Side chain choices in a minibinder against a DUF6881 protein

The target is a DUF6881 domain-containing protein from Chitinophaga. Its site combines the edge of a strand with neighboring helices and loops, where aromatic side chains lie among polar and acidic ones.

Target sequence: MEYLKISWLHRFEDQPIFLYSEIDNQRFENRKIEIYEDGSFGIANCNFHFGGTALSDLVMPEIADISGDKQFFPELITQAEFELIWNQYYYFLS

Starting binder, 84 residues: MSEEEGLSKEERIRLARQRRSSIRGWLIPIELGGNTLYVQIEKNVDDPADVTIKLKLKLRRPPTREEILEMLREALREIEEKLQ

In silico complex, binder last:
Amino acid sequence: MEYLKISWLHRFEDQPIFLYSEIDNQRFENRKIEIYEDGSFGIANCNFHFGGTALSDLVMPEIADISGDKQFFPELITQAEFELIWNQYYYFLS
Amino acid sequence: MSEEEGLSKEERIRLARQRRSSIRGWLIPIELGGNTLYVQIEKNVDDPADVTIKLKLKLRRPPTREEILEMLREALREIEEKLQ
Repeated sequence: MEYLKISWLHRFEDQPIFLYSEIDNQRFENRKIEIYEDGSFGIANCNFHFGGTALSDLVMPEIADISGDKQFFPELITQAEFELIWNQYYYFLS
Repeated sequence: MSEEEGLSKEERIRLARQRRSSIRGWLIPIELGGNTLYVQIEKNVDDPADVTIKLKLKLRRPPTREEILEMLREALREIEEKLQ
């Protein structure tokens, strides 16, 4: 599994500012977290979703390709960092 | 947009970001007396009649009736704020 955080610089009220993804060996999303500036959020896995978030059925681009758009600031994070964020939301929703 | 094979890698990530619902979600903890009431709100920003609210009470100790009522009053205030 690979763990990705994308910070998204934009002025839209209806788009997340942080996106967290757990990505499998084929680069498909296994878990996803979207965080909005107003404190709203969404999460999803294969069997659960909340807040309007859904897993993408597209292959996740490599970090270098994501960085090609200057609005996106991708970084690899650890599994422990991802689990901390995921558990802030999922544990209390399920 | 079923033509995935014609999309660049950059276009694919932009498409994934545009694939969002009009639903917005909040999780609000209300703590009293060592217990927590979680208020879960899903609101459709394009349809004011489409709102889902769930309450989940996590007990670490027995609550009093007054504690439950106070947490519910706080929950109502939070819900009203999000529905504005």

Initially, the binder's second helix lies against target W8, P61 and I66, its first strand forms a backbone hydrogen bond with target F41, and its second strand reaches target F50 and F92. All structures and outcomes here come from comparing computed predictions, not from measurement. Substitutions are always in the binder, and each variant is compared with the baseline, the best design so far.

With R17E present, the binder's predicted hold on the target stays about the same. In the second helix, arginine touches target W8 and L19 but sits near the like charge of K32. Glutamate removes that repulsion and keeps only W8 as the pose shifts, so gain and loss may cancel. The baseline stands.

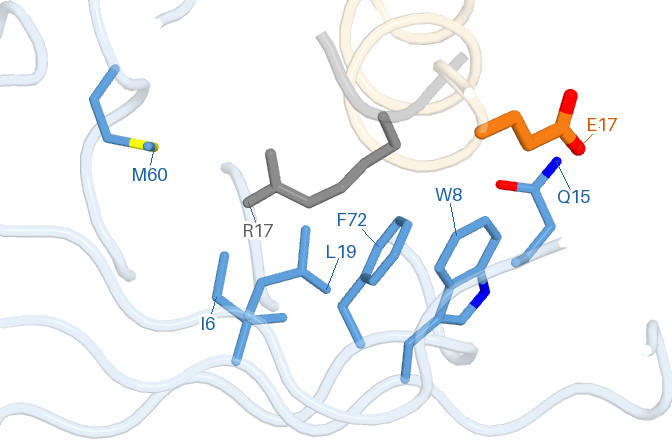
R17E near target W8 and L19, with the old side chain gray, the new one orange and target residues blue. Each close-up shows one of several predicted models, with close polar atoms joined by dashes; the text follows the consensus of the predictions, so the two can differ.

Computationally, the variant carrying E10K+G25A+L55I+K56R binds more favorably than the baseline. In the second helix, K10 hydrogen bonds to target Q71 and meets F72. In the first strand, A25 keeps the backbone bond and adds a methyl group against target F41 and F50. In the third, I55 grazes target F92, while R56 trades a bond to target S94 for contacts with Y91 and F92. The pose shifts, and no substitution can be credited alone. All four carry forward.

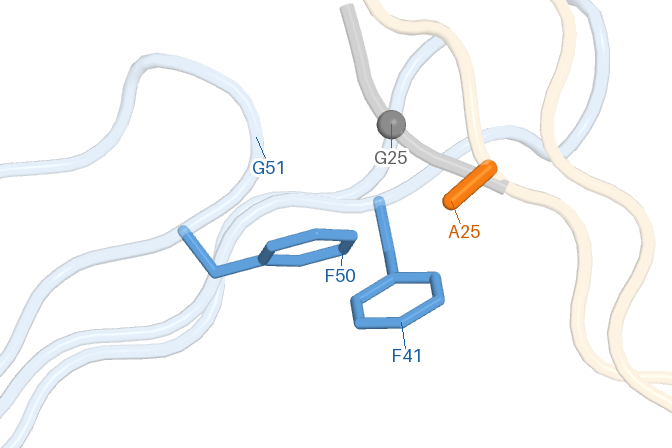
G25A beside target F41, F50 and G51.

Next is A25V, which gives a looser binder in the prediction. Valine keeps the backbone bond and the same aromatic neighbors, so its contacts do not explain the loss. Its branched side chain may crowd the strand pairing. Alanine stays.

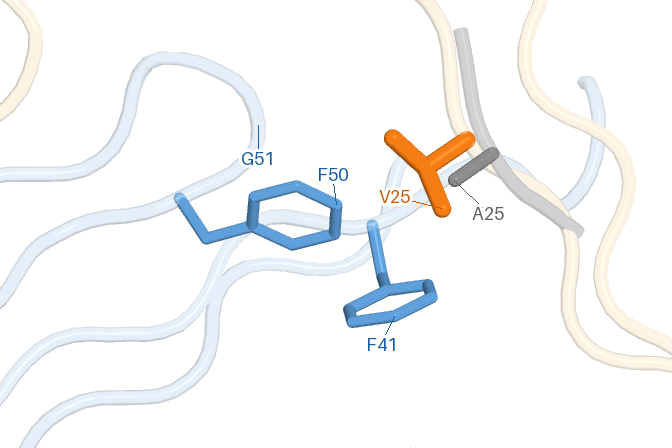
A25V beside target F41, F50 and G51.

Given Q18N+Y38K, the model expects diminished binding. The shorter asparagine no longer reaches from the binder's loop to the backbone of target A54. In the second strand, lysine keeps tyrosine's contacts with target Y91 and F92 but loses Q88. Either loss could matter, and neither substitution is kept.

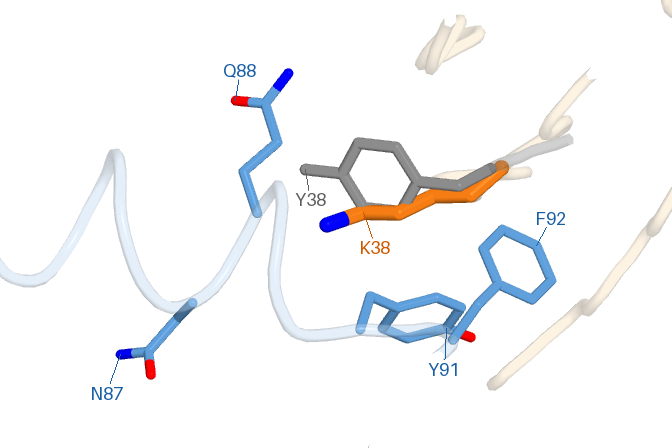
Y38K beside target Q88, Y91 and F92.

When you put K10E+Q40E into the binder, predicted affinity falls sharply. In the baseline, K10 bonds to target Q71, and Q40, in the second strand, rests against target F41 and F92. Acids plausibly suit neither the vicinity of target D69 nor an aromatic patch, but the variant cannot be placed reliably, so its contacts are unknown. It is dropped.

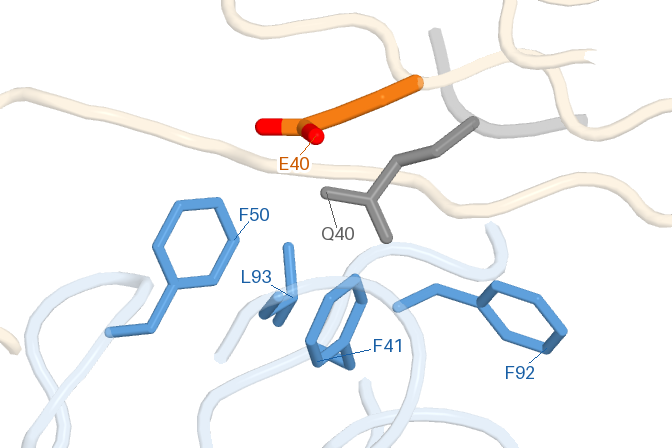
Q40E near target F41, F50 and F92.

A16G+R17S seems, in the model, to enhance affinity. Neither of these second-helix residues has a stable contact in the baseline. In the shifted pose, G16 skims the target around W8 and K32, while S17 hydrogen bonds to target E34 and the A54 backbone. Binder L15 also gains nonpolar contacts. Smaller side chains may let the helix settle closer, and the pair joins the baseline.

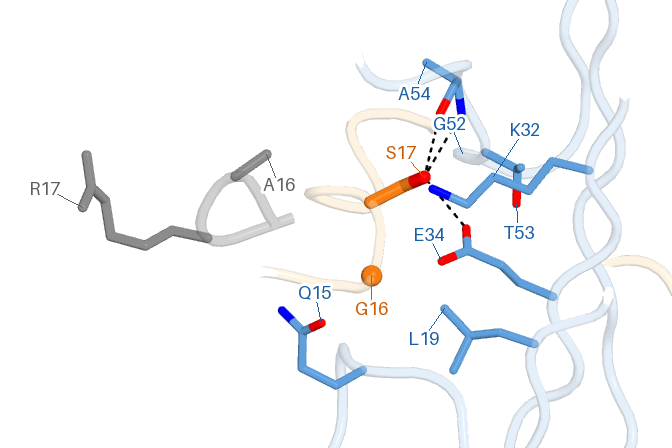
A16G+R17S near target K32, E34 and A54, with the old binder laid onto the new pose.

With K10R+I13K+I23V+Y38V present, the binder's hold is predicted to loosen greatly. Position 10 has no stable contact before or after. Lysine at 13 gives up isoleucine's nonpolar contacts with target P61 and F72. In the strands, V23 loses target F50, and V38 retains only target F92. Lost packing in several places is the likely cause, and the baseline stands.

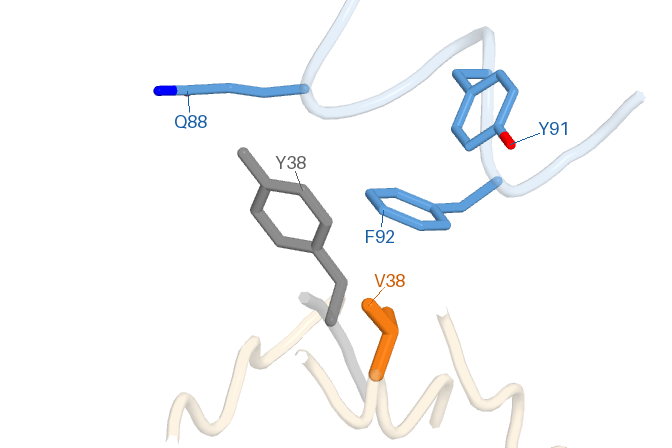
Y38V beside target Q88, Y91 and F92.

Computationally, the K9A variant binds more favorably than the baseline. Lysine at this point in the second helix has no lasting contact, whereas alanine nestles against target P61 and D65. Binder E4 and L7 reach target L58, and binder K10 regains target Q71, though binder L15 loses contacts. The small side chain probably permits a closer approach, and it carries forward.

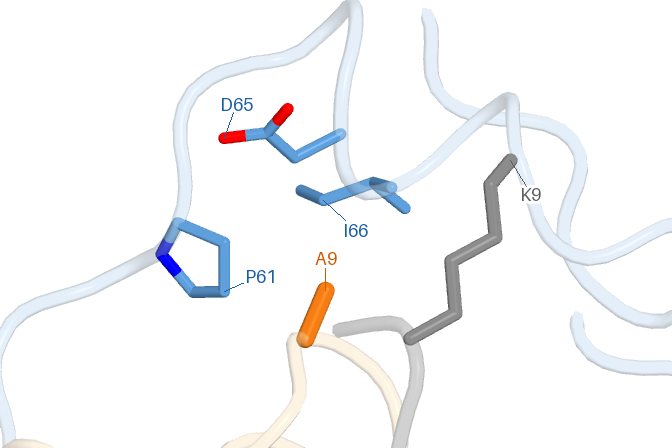
K9A near target P61, D65 and I66, with the old binder laid onto the new pose.

For Y38I+I55L, the result is a looser predicted binder. Isoleucine at 38 reaches target F92 but not Q88 or Y91, and leucine at 55 loses a faint touch on F92. Nonpolar character may be insufficient without tyrosine's reach, although the two effects are not separated. Both are discarded.

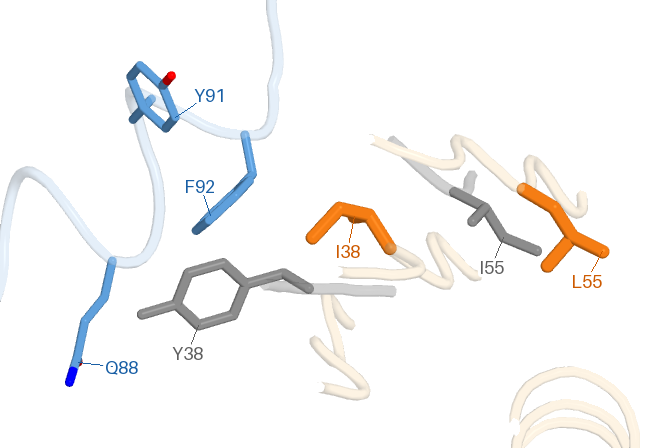
Y38I+I55L near target Q88, Y91 and F92.

Given A9I+S21T+W26R+E42Y, the model expects greatly diminished binding. In the baseline, A9 meets target P61, loop residue S21 brushes target G51 and G52, W26 lies along target D38 to S40, and E42 meets target F50. No dependable arrangement emerges for the variant, so the cause remains open and nothing is kept.

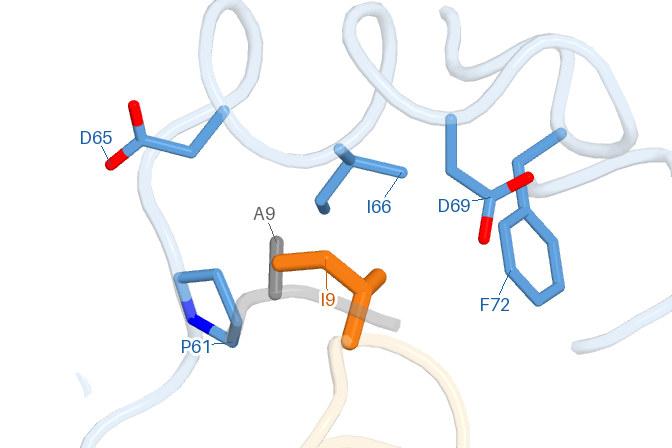
A9I near target P61, D65 and I66.

When you introduce A9W+Y38Q, predicted affinity falls. Tryptophan extends alanine's contacts to target I66, D69 and F72, but binder K10 trades its bond to target Q71 for a salt bridge with D69. Glutamine at 38 loses target Q88. Broader contact at one position need not improve the whole, and the baseline stands.

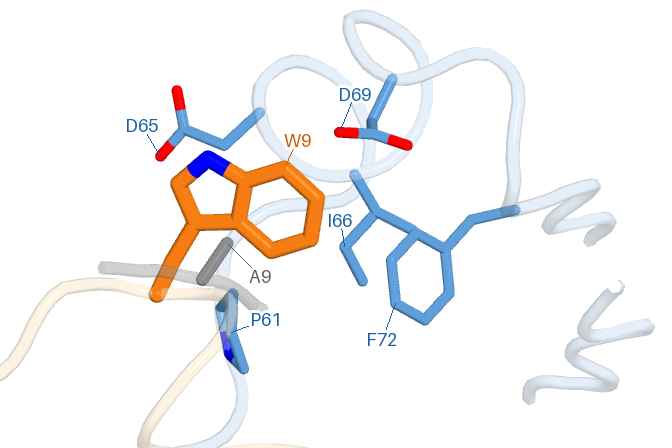
A9W near target P61, I66, D69 and F72.

R19K seems to diminish modelled affinity. This loop arginine hydrogen bonds to target S40 and the G51 backbone, pairs its own backbone with target D14, and lies against Y36 and G52. Lysine keeps only Y36 and G51, probably because one amine cannot replace the broad, multiply bonding guanidinium group. Arginine stays.

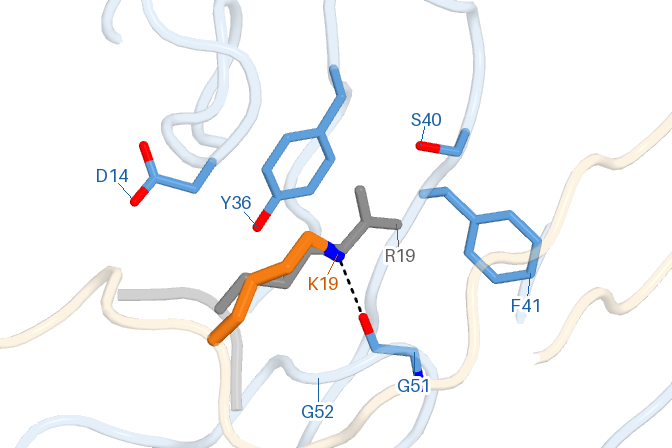
R19K among target D14, Y36, S40 and G51.

With L7A+K58N present, the predicted hold loosens. Both positions lie in binder loops. Alanine loses leucine's contact with target L58, and asparagine loses lysine's slight touch on target Y91. The pose also shifts, drawing binder A9 off target P61 and D65, so the cost may be partly indirect. The pair is dropped.

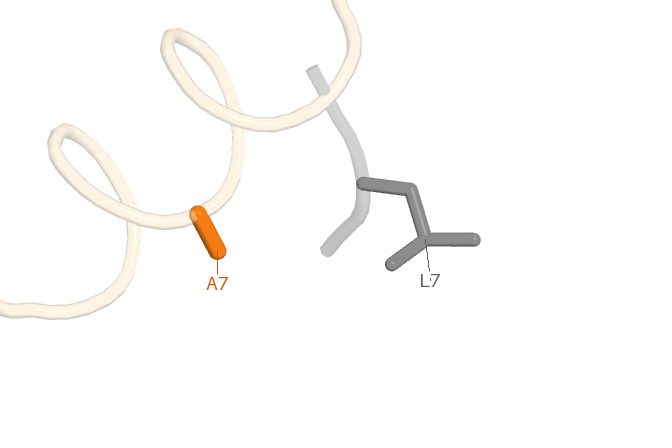
L7A, with the old binder laid onto the new pose and no target residue close enough to draw.

Computationally, the A25N variant binds far less favorably than the baseline. Asparagine retains the backbone bond and the contacts with target F41 and F50, but binder I23 and Q40 lose their contacts with those rings. Together with the valine result, this suggests a tight space that tolerates bulk poorly and polar bulk still less. Alanine stays.

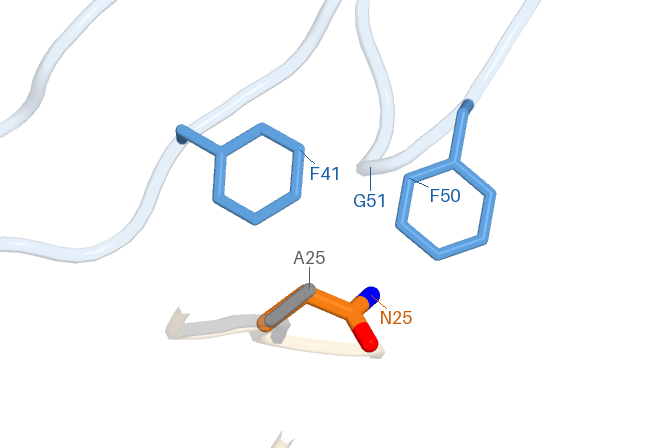
A25N beside target F41, F50 and G51.

Next is R20H, predicted to bind about as tightly as the baseline. This loop position bonds to target G52 backbone to backbone, which either residue can do. Histidine adds contact with target G52 and A54 without clear benefit, so arginine remains.

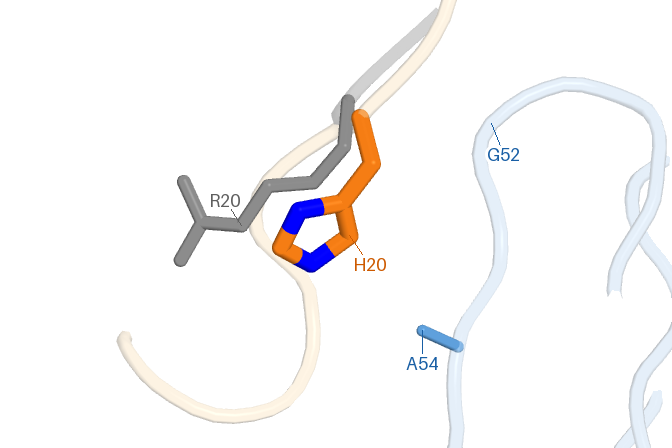
R20H beside target G52 and A54.

Given Y38D, the model expects diminished binding. Aspartate still touches target Y91 and F92 but loses Q88, as every replacement tried here does. This variant isolates the position and suggests that tyrosine's large ring spans the target helix better than a short, charged group. Tyrosine stays.

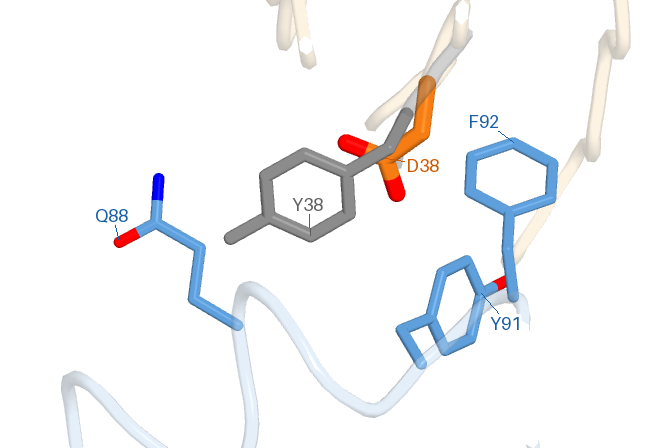
Y38D beside target Q88, Y91 and F92.

G16S seems to leave predicted affinity intact. Serine preserves the hydrogen bond from the helix backbone to target K32 and adds one to target S56, while binder R12 loses target L58. These changes may offset each other, and glycine remains.

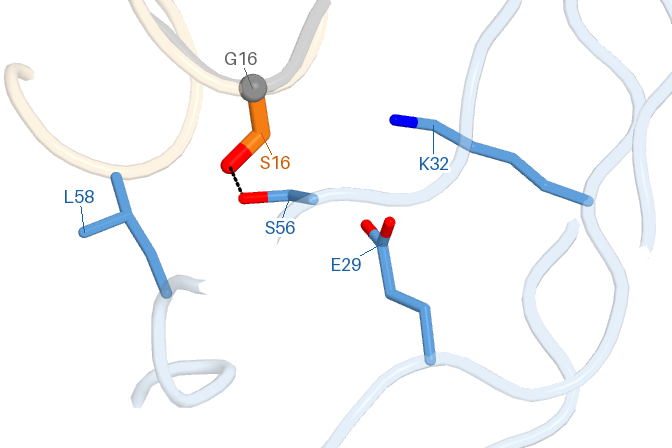
G16S near target K32, S56 and L58.

The best design overall carries K9A+E10K+A16G+R17S+G25A+L55I+K56R. It is predicted to bind far better than the start, with a confidently modelled interface.

Final sequence: MSEEEGLSAKERIRLGSQRRSSIRAWLIPIELGGNTLYVQIEKNVDDPADVTIKIRLKLRRPPTREEILEMLREALREIEEKLQ

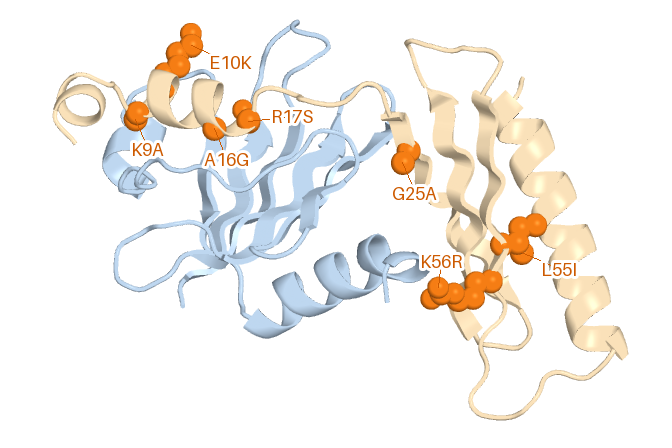
The final complex, with the target pale blue, the binder pale orange and side chains that differ from the start as orange spheres.

Along the binder's second helix, the predictions favor alanine at 9 and small residues at 16 and 17, the latter two adopted only as a pair. Binder K10 reaches target Q71, while nonpolar I13 and the nearby L7 cover target P61, F72 and L58, though none of these three is tested alone. In the following loop, arginine is preferred at 19 for what appears to be its hydrogen bonding network, whereas position 20 also accepts histidine.

In the binder's sheet, the predictions favor alanine at 25 against target F41 and F50, and tyrosine at 38 across target Q88, Y91 and F92, with binder L27, Q40 and R56 sharing that helix. They argue against larger or polar residues at 25, lysine at 19 and nonaromatic replacements at 38. More tentatively, they discourage new charges at 13 and 40, where the binder faces the target's aromatic rings.